A nanobody against an archaeal ArsR family regulator

The chemical problem at this site was one of mixed character. The target, an archaeal ArsR family transcriptional regulator, offered helices rich in leucine beside loops carrying both positive and negative charges. A binder had to cover an oily surface while accommodating its polar rim.

Our binder was a nanobody. Every structure and binding outcome here was computed, and none was measured.

The target sequence: MEMLVEVKGLRDETSLAILRETYEYPHSEEYLSRKLDIPLSSCRKKIKTLLSLGLLGEEMRVYNVKGECISFYRSKVRPQ

The starting nanobody: EVQLVESGGGLVQAGGSLRLSCVASGIDLSNDIAAWYRQPPGNERDWVATIFLGLTAYADSVKGRFTVSRDNAKNTLYLQMNSLEPEDTATYYCWDVNNDIWGQGTLVTVSS

Predicted structure:
Amino acid sequence: MEMLVEVKGLRDETSLAILRETYEYPHSEEYLSRKLDIPLSSCRKKIKTLLSLGLLGEEMRVYNVKGECISFYRSKVRPQ
Amino acid sequence: EVQLVESGGGLVQAGGSLRLSCVASGIDLSNDIAAWYRQPPGNERDWVATIFLGLTAYADSVKGRFTVSRDNAKNTLYLQMNSLEPEDTATYYCWDVNNDIWGQGTLVTVSS
């Protein structure tokens, strides 16, 4: 089945991009979604997974003018 | 046809060491995020260690005592466990995060 083989590279690239983008400065999920041109829902899933695996951490929370809590994430590891 | 098989568990005295193995078949672990989890008796499954390419991360409770590694030629994930303590008693599972595949688990019992 040709379709089963094709997913391999996509999985790794998103995770690596998030780690690279957040290594020097923390960023929100909305920033990462826009910067990396990926859907917000996919970005959220990936962030949740990376948090649970110790590769990403929540560095700070900021409240916007509506009182909503926005979390900023930073890579705990130095990606190449 | 795709599976992960853990091995290397057993009974060991406190202060001892064990090396767990997780052999993958039907998939290539080399580029995947892979992890070890453990489930102590009567408790939830807890994260232990992660490996992604050359990057590693550890739970605070095992840092300095456990080492995760991978042998790409053997398609095998390892967990070296040193200075074992009774609190390390659990069933240990490997997880290929990208394929969402878990092994069946291997039991580690650490006696006082």
């Amino acid at each position: 089945m040709e379709m089963l083989v094709e997913v391999k590279g996509l999985r790794d690239e998103t995770s690596l991009a998030i780690l690279r983008e957040t290594y020097e400065y923390p960023h929100s999920e909305e920033y990462l979604s826009r910067k990396l041109d990926i859907p917000l829902s996919s970005c959220r899933k990936k962030i949740k997974t990376l948090l649970s695996l110790g590769l990403l951490g929540e560095e700070m929370r900021v409240y916007n003018v509506k009182g909503e809590c926005i979390s900023f994430y930073r890579s705990k590891v130095r990606p190449q | 046809e795709v599976q992960l098989v853990e091995s290397g568990g057993g009974l060991v005295q406190a202060g001892g060491s064990l090396r767990l193995s997780c052999v993958a078949s039907g998939i290539d672990l080399s580029n995947d995020i892979a992890a070890w989890y453990r489930q102590p008796p009567g408790n939830e499954r807890d994260w232990v260690a992660t490996i992604f390419l050359g990057l590693t991360a550890y739970a605070d409770s095992v840092k300095g005592r456990f080492t995760v590694s991978r042998d790409n030629a053997k398609n095998t994930l390892y967990l070296q466990m040193n200075s074992l303590e009774p609190e390390d008693t659990a069933t240990y599972y490997c997880w290929d995060v990208n394929n969402d595949i878990w092994g069946q688990g291997t039991l580690v019992t650490v006696s006082s």

Numbering ran sequentially along each chain, with no antibody scheme. Both chains began with L53, G54 and L55, so we will take care over whose is whose. Each candidate made a single change to the template, meaning the best design up to that point, and was compared with it.

1. We began with T56→M in the nanobody's CDR2, where threonine only grazed target V77. The variant was predicted to bind about as strongly as the template, which stayed in place. Methionine also just brushed V77, so its extra length apparently found nothing useful to cover.

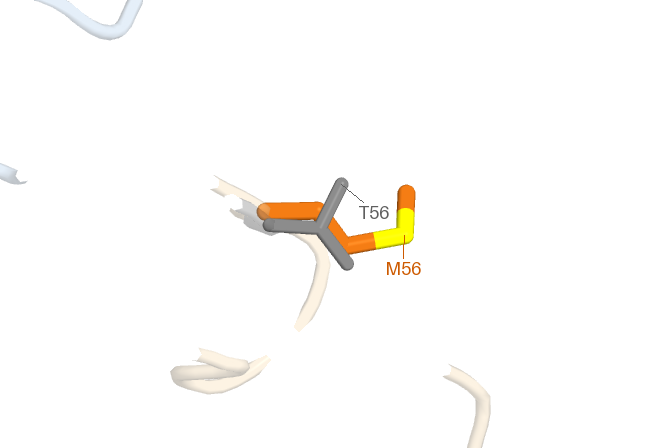
T56→M, with no target residue near enough to draw; close-ups show the old side chain in gray, the new in orange and target residues in blue. Each close-up shows one of several predicted models, with close polar atoms joined by dashes; the discussion ignores those that don't recur across predictions.

2. Next door in CDR2, L55→K replaced a nanobody leucine that rested against target V77 and P79. In the prediction this looked like a far worse binder than the template. No reliable pose emerged. Valine and proline side chains offer nothing to compensate a charge, which probably made lysine a costly neighbour.

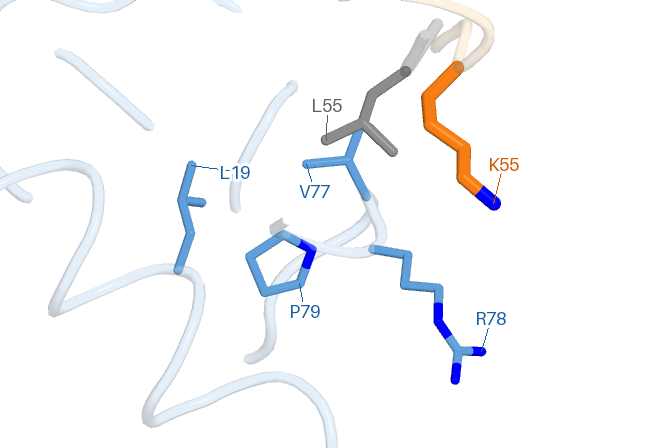
L55→K beside target L19, V77, R78 and P79.

3. In CDR1, I33→M changed an isoleucine that lay in loose contact with target D12, S15, L50, L53 and L55. Predicted affinity went up, and this candidate became the template. Methionine packed against all three of those leucines. Its longer, unbranched chain plausibly reached a surface that isoleucine could only skim.

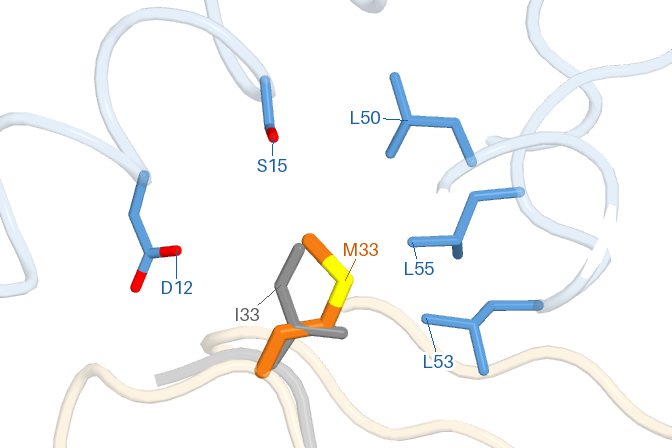
I33→M among target D12, S15, L50, L53 and L55.

4. A57→V altered the CDR2 alanine that sat against target G54. Binding was predicted to be far weaker than the template's, and no pose could be assigned with confidence. A glycine lets a partner come right up to the backbone, so there may have been no room for valine's additional methyl groups.

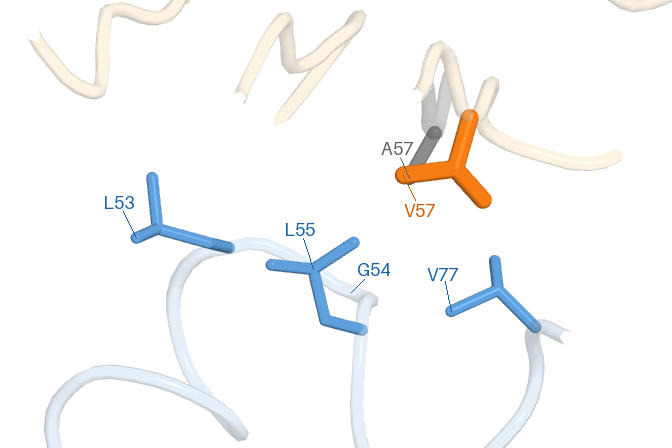
A57→V near target L53, G54, L55 and V77.

5. N31→F changed a CDR1 asparagine that had no consistent contact with the target. The variant looked like a better binder in the model, and it was carried forward as the template. The ring lay against target G9 and L10, while nanobody N98 gained packing against target D12. A broad nonpolar face had probably turned an idle position into extra interface.

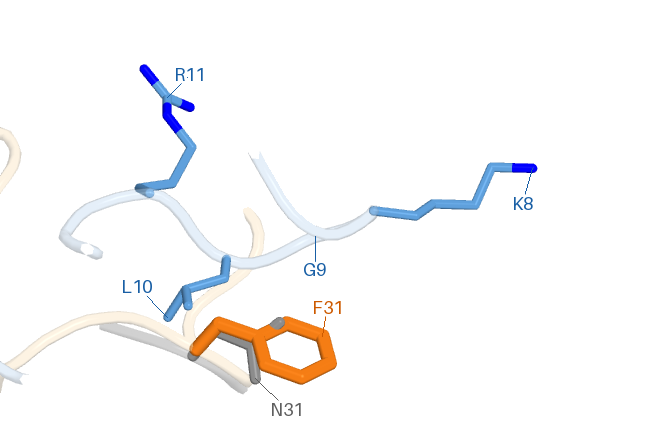
N31→F alongside target K8, G9, L10 and R11.

6. F52→E concerned the CDR2 phenylalanine nestled among target S15, L16, L19 and L55. Computed affinity fell far below the template's. The complex no longer had a dependable pose. The likely difficulty was twofold: the ring was gone, and a carboxylate would have to shed its water to sit among leucines.

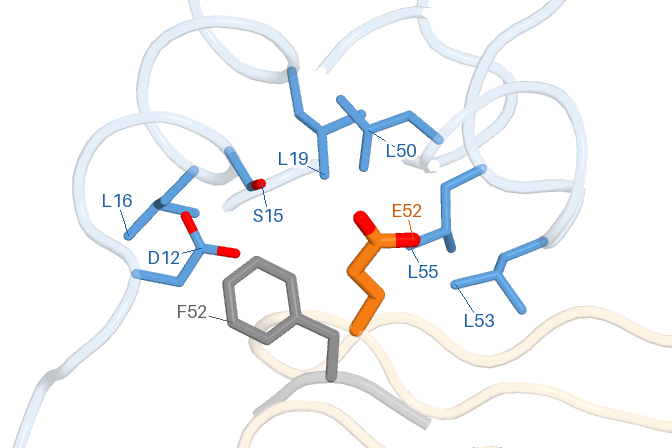
F52→E, with the variant laid onto the earlier design's pose, among target D12, S15, L16, L19, L50, L53 and L55.

7. F52→L put an aliphatic side chain in place of that same ring, against target S15, L16, L19 and L55. This variant was predicted to bind far less strongly than the template. Again the pose was uncertain. Being hydrophobic was evidently insufficient, and the pocket seemed to need the ring's size and flat shape.

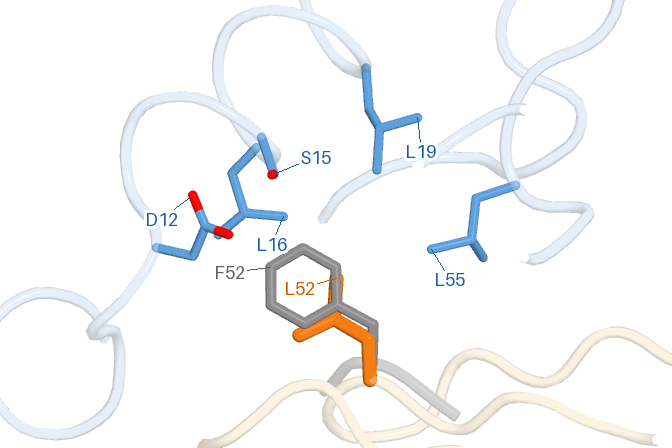
F52→L near target D12, S15, L16, L19 and L55.

8. F31→K replaced the nanobody ring that lay on target G9 and L10. It looked like a worse binder than the template in the prediction. Lysine made only glancing contact with target G9, L10 and R11. A narrow, flexible chain probably covered this loop poorly, and its positive charge would have been unwelcome near arginine.

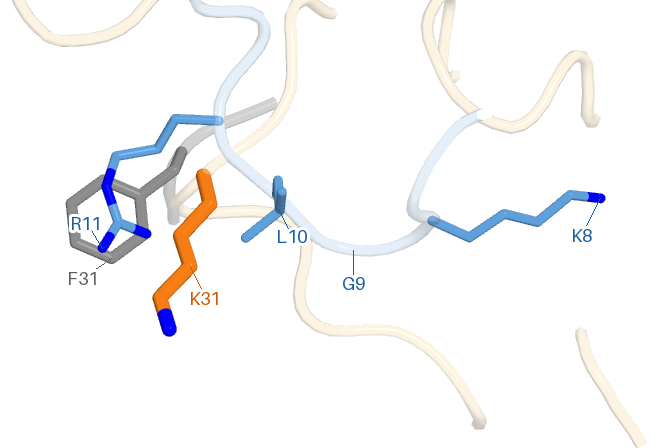
F31→K alongside target K8, G9, L10 and R11.

9. In CDR3, N98→Y changed an asparagine that packed against target D12 and hydrogen-bonded to it. Predicted affinity dropped sharply. Tyrosine instead met target K8 and R11, hydrogen-bonding to the latter, and framework Y37 and W47 gained hydrogen bonds to the target's backbone. But nanobody F31 lost target G9, and M33 lost target L50 and L55. The bulky ring seemed to buy polar contacts at the expense of more valuable packing.

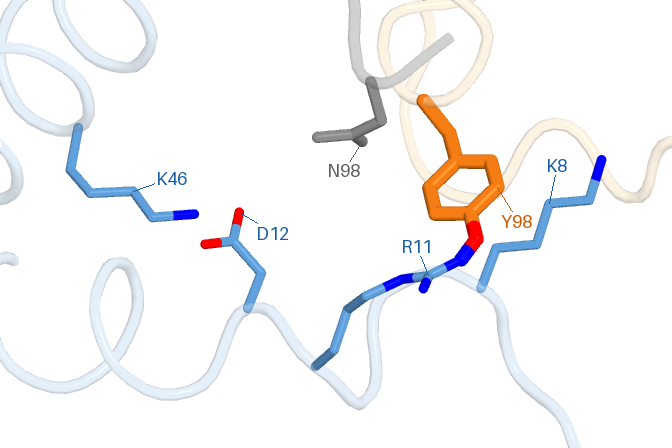
N98→Y near target K8, R11, D12 and K46.

10. L55→M returned to the nanobody leucine resting on target V77 and P79. The variant was expected to bind more strongly than the template, and it took over that role. Methionine kept both contacts and added target L19 and R78. Nearby, nanobody L53 gained target V7, and the backbone of nanobody G54 hydrogen-bonded to target Q80. Flexible reach without lysine's charge probably let this loop settle more closely.

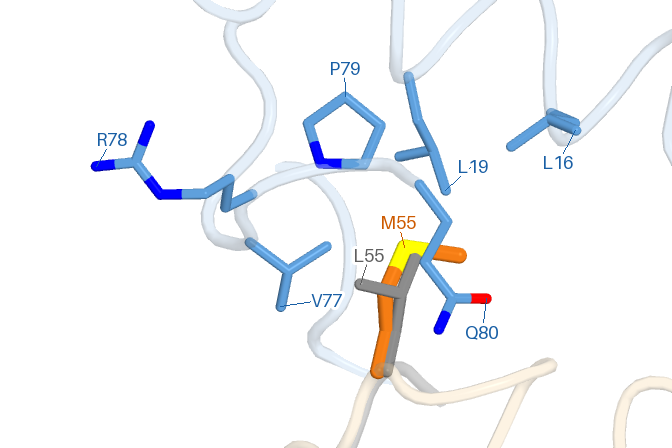
L55→M among target L16, L19, V77, R78, P79 and Q80.

11. L53→T changed the nanobody's own L53, in CDR2, which packed against target V7 and L16. The model made this a far worse binder than the template. Threonine touched target L16 and R11 but not V7, and nanobody F31 lost target V7, K8 and G9, although some contacts formed elsewhere. The shorter, more polar side chain may have stopped holding the target's loop where F31 could cover it.

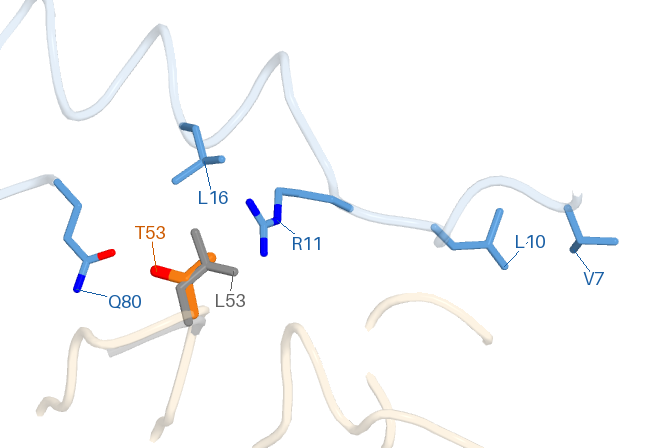
L53→T near target V7, L10, R11, L16 and Q80.

12. N98→D swapped the nanobody amide that hydrogen-bonded to target D12 for an acid of similar size. Predicted affinity stayed about level, and the template kept its asparagine. The aspartate sat close to D12, like charge beside like charge. The contacts did not explain why this was tolerated, but size may have mattered more here than the hydrogen bond.

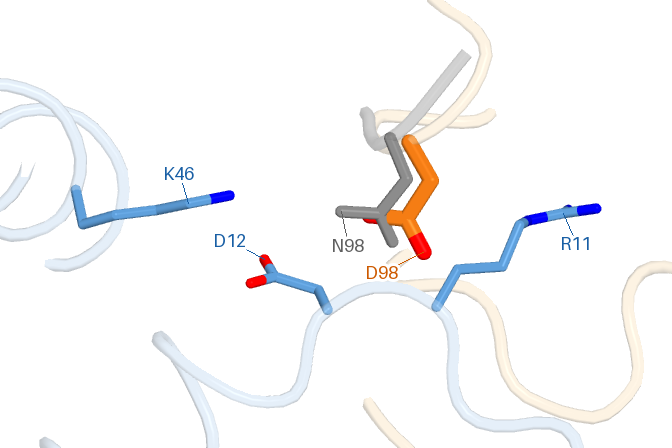
N98→D near target R11, D12 and K46.

13. M33→R replaced the CDR1 methionine that packed against target L50, L53 and L55. Binding was computed to be far weaker than the template's. Arginine formed a salt bridge with target D12, and the pose shifted. Framework Y37 and W47 gained hydrogen bonds to the target's backbone, while nanobody F31 lost target V7, K8 and G9. The ion pair apparently could not repay the loss of nonpolar packing.

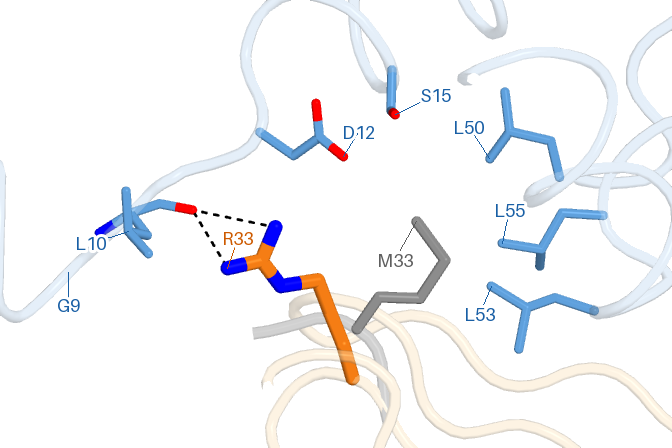
M33→R among target G9, L10, D12, S15, L50, L53 and L55.

14. D28→E lengthened a CDR1 aspartate whose backbone hydrogen-bonded to target R11. In the prediction it looked like a far worse binder than the template. Glutamate made no lasting contact, and nanobody F31 lost target V7, K8 and G9, though Y37, W47 and F52 gained contacts. Since the original bond came from the backbone, the effect was perhaps indirect, with aspartate helping to shape CDR1.

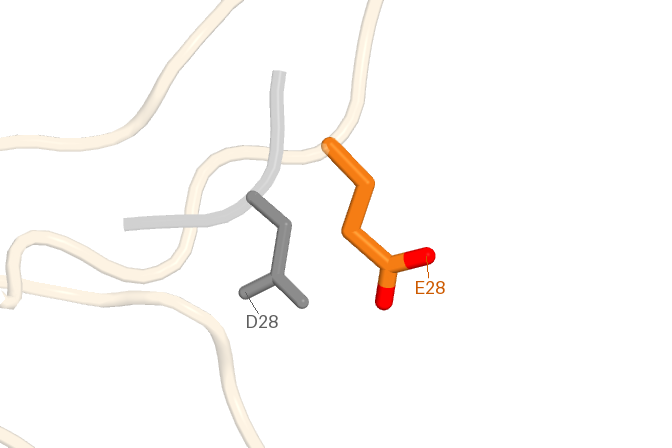
D28→E, with the old binder laid onto the new pose and no target residue near enough to draw.

15. T56→I changed the CDR2 threonine that only skimmed target V77. Modelled affinity went steeply down. Isoleucine skimmed V77 as well. Elsewhere, nanobody W95 gained target L53, but F31 lost target K8 and G9, and F52 lost target L10. Local contacts did not explain so large an effect, particularly as methionine had been tolerated in the starting design.

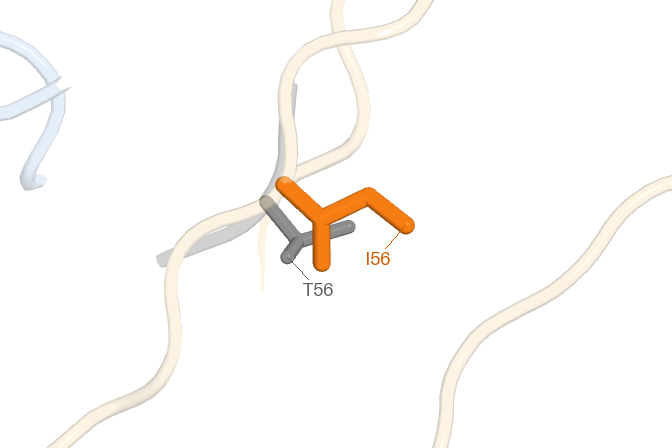
T56→I, with no target residue near enough to draw.

16. T56→D put an acid at that same nanobody position, at the fringe of target V77. The variant was predicted to bind less strongly than the template. Aspartate kept the faint contact, while nanobody W95 gained target L53 and F31 lost target K8. Here too the cause was unclear from the contacts.

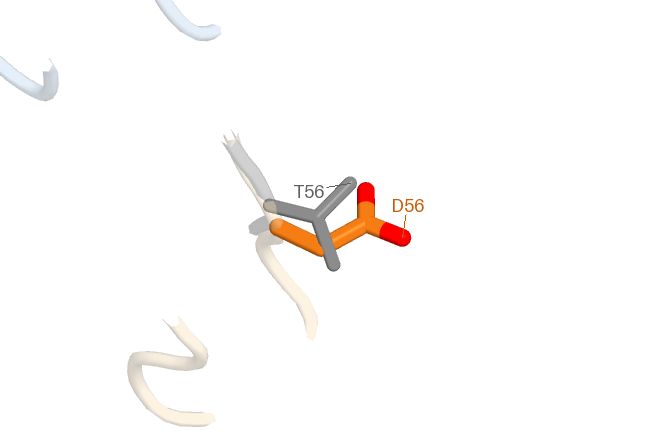
T56→D, with no target residue close enough to appear.

17. F52→Y added a hydroxyl to the nanobody ring, which by now touched target L10, S15, L16, L19 and L55. It looked like a far worse binder than the template in the model. Tyrosine hydrogen-bonded to the backbone of target D12 but kept only L16 among its packing partners, and nanobody L53 lost target V7. Satisfying the hydroxyl probably drew the ring out of its seat.

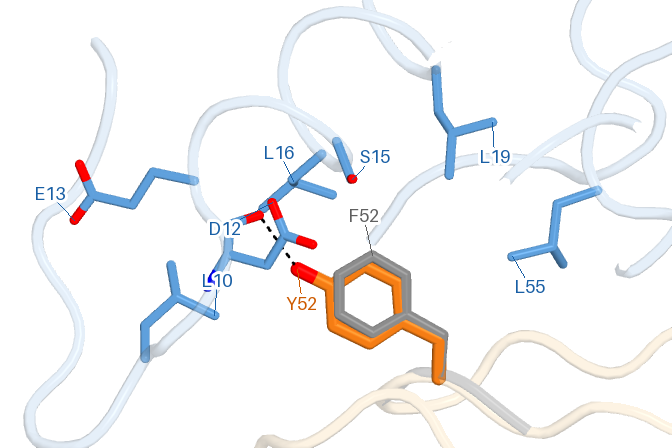
F52→Y among target L10, D12, E13, S15, L16, L19 and L55.

18. N98→Q extended the CDR3 amide that bonded to and rested on target D12. Predicted affinity declined. Glutamine instead hydrogen-bonded to the backbone of target G9 and L10 and packed against L10. Nanobody L53 gained target R11, but F31 lost target V7, K8 and G9. Like tyrosine, the longer residue seemed to intrude on the loop that F31 covered.

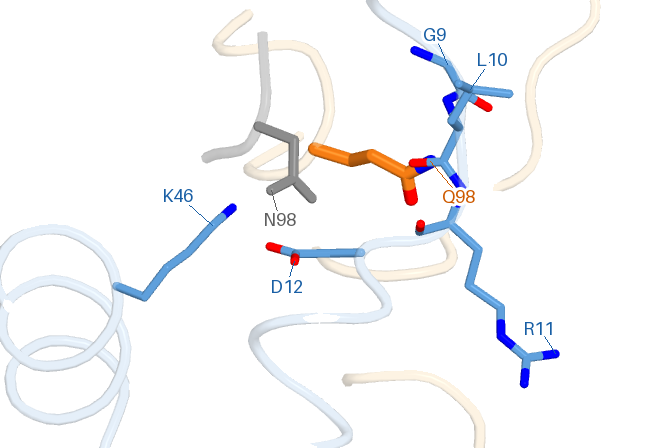
N98→Q near target G9, L10, R11, D12 and K46.

19. F52→M offered a flexible chain in place of the nanobody ring that touched target L10, S15, L16, L19 and L55. Binding was expected to be far weaker than the template's. Methionine retained S15, L16 and L55 but missed L10 and L19. Nanobody M33 also lost target L50 and L55, and Y37 lost target L53. The rigid ring probably both filled the pocket and supported the packing around it.

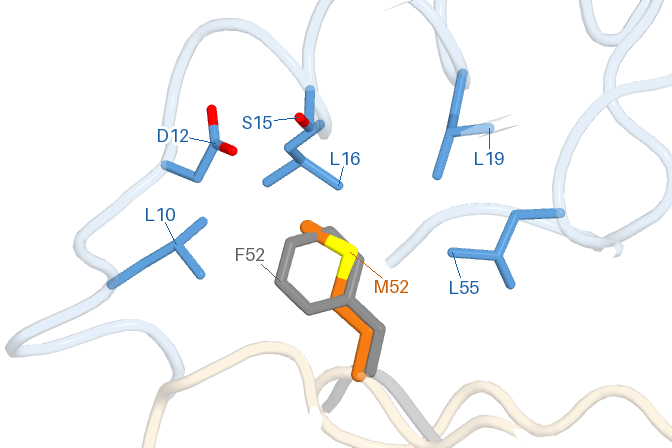
F52→M among target L10, D12, S15, L16, L19 and L55.

The best design overall was candidate 10, which carried I33→M, N31→F and L55→M. It was predicted to bind far better than the starting nanobody, with a confidently modelled interface.

Its sequence: EVQLVESGGGLVQAGGSLRLSCVASGIDLSFDMAAWYRQPPGNERDWVATIFLGMTAYADSVKGRFTVSRDNAKNTLYLQMNSLEPEDTATYYCWDVNNDIWGQGTLVTVSS

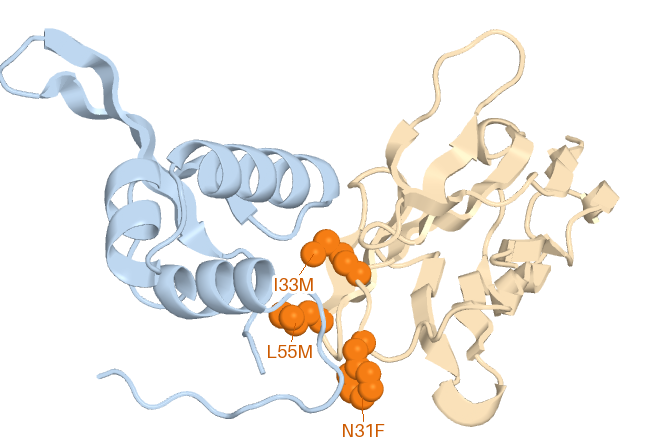
The whole final complex, with the target in pale blue, the nanobody in pale orange and the side chains that differ from the start as orange spheres.

So what did this target want? The predictions favored well-fitted nonpolar side chains. At the centre stood nanobody F52, against target L10, S15, L16, L19 and L55, and no replacement tried could stand in for its plain aromatic ring. Methionine suited nanobody position 33, reaching target L50, L53 and L55, and position 55, reaching target L19 and V77 through P79. Nanobody F31 covered the target's loop from V7 to L10, helped by the nanobody's leucine at 53. Nanobody Y37, W47, T50 and V97 surrounded target L53, though they were never varied.

At the edges, the predictions favored short side chains on the nanobody: alanine at 57 against target G54, aspartate at 28, and asparagine or aspartate at 98 beside target D12. Position 56 offered no gain over threonine. They argued against charge at nanobody positions 31, 33, 52 and 55, against added bulk at 28, 57 and 98, and against new hydrogen bonds or salt bridges that came at the cost of packing on the target's leucines and its V7 to L10 loop.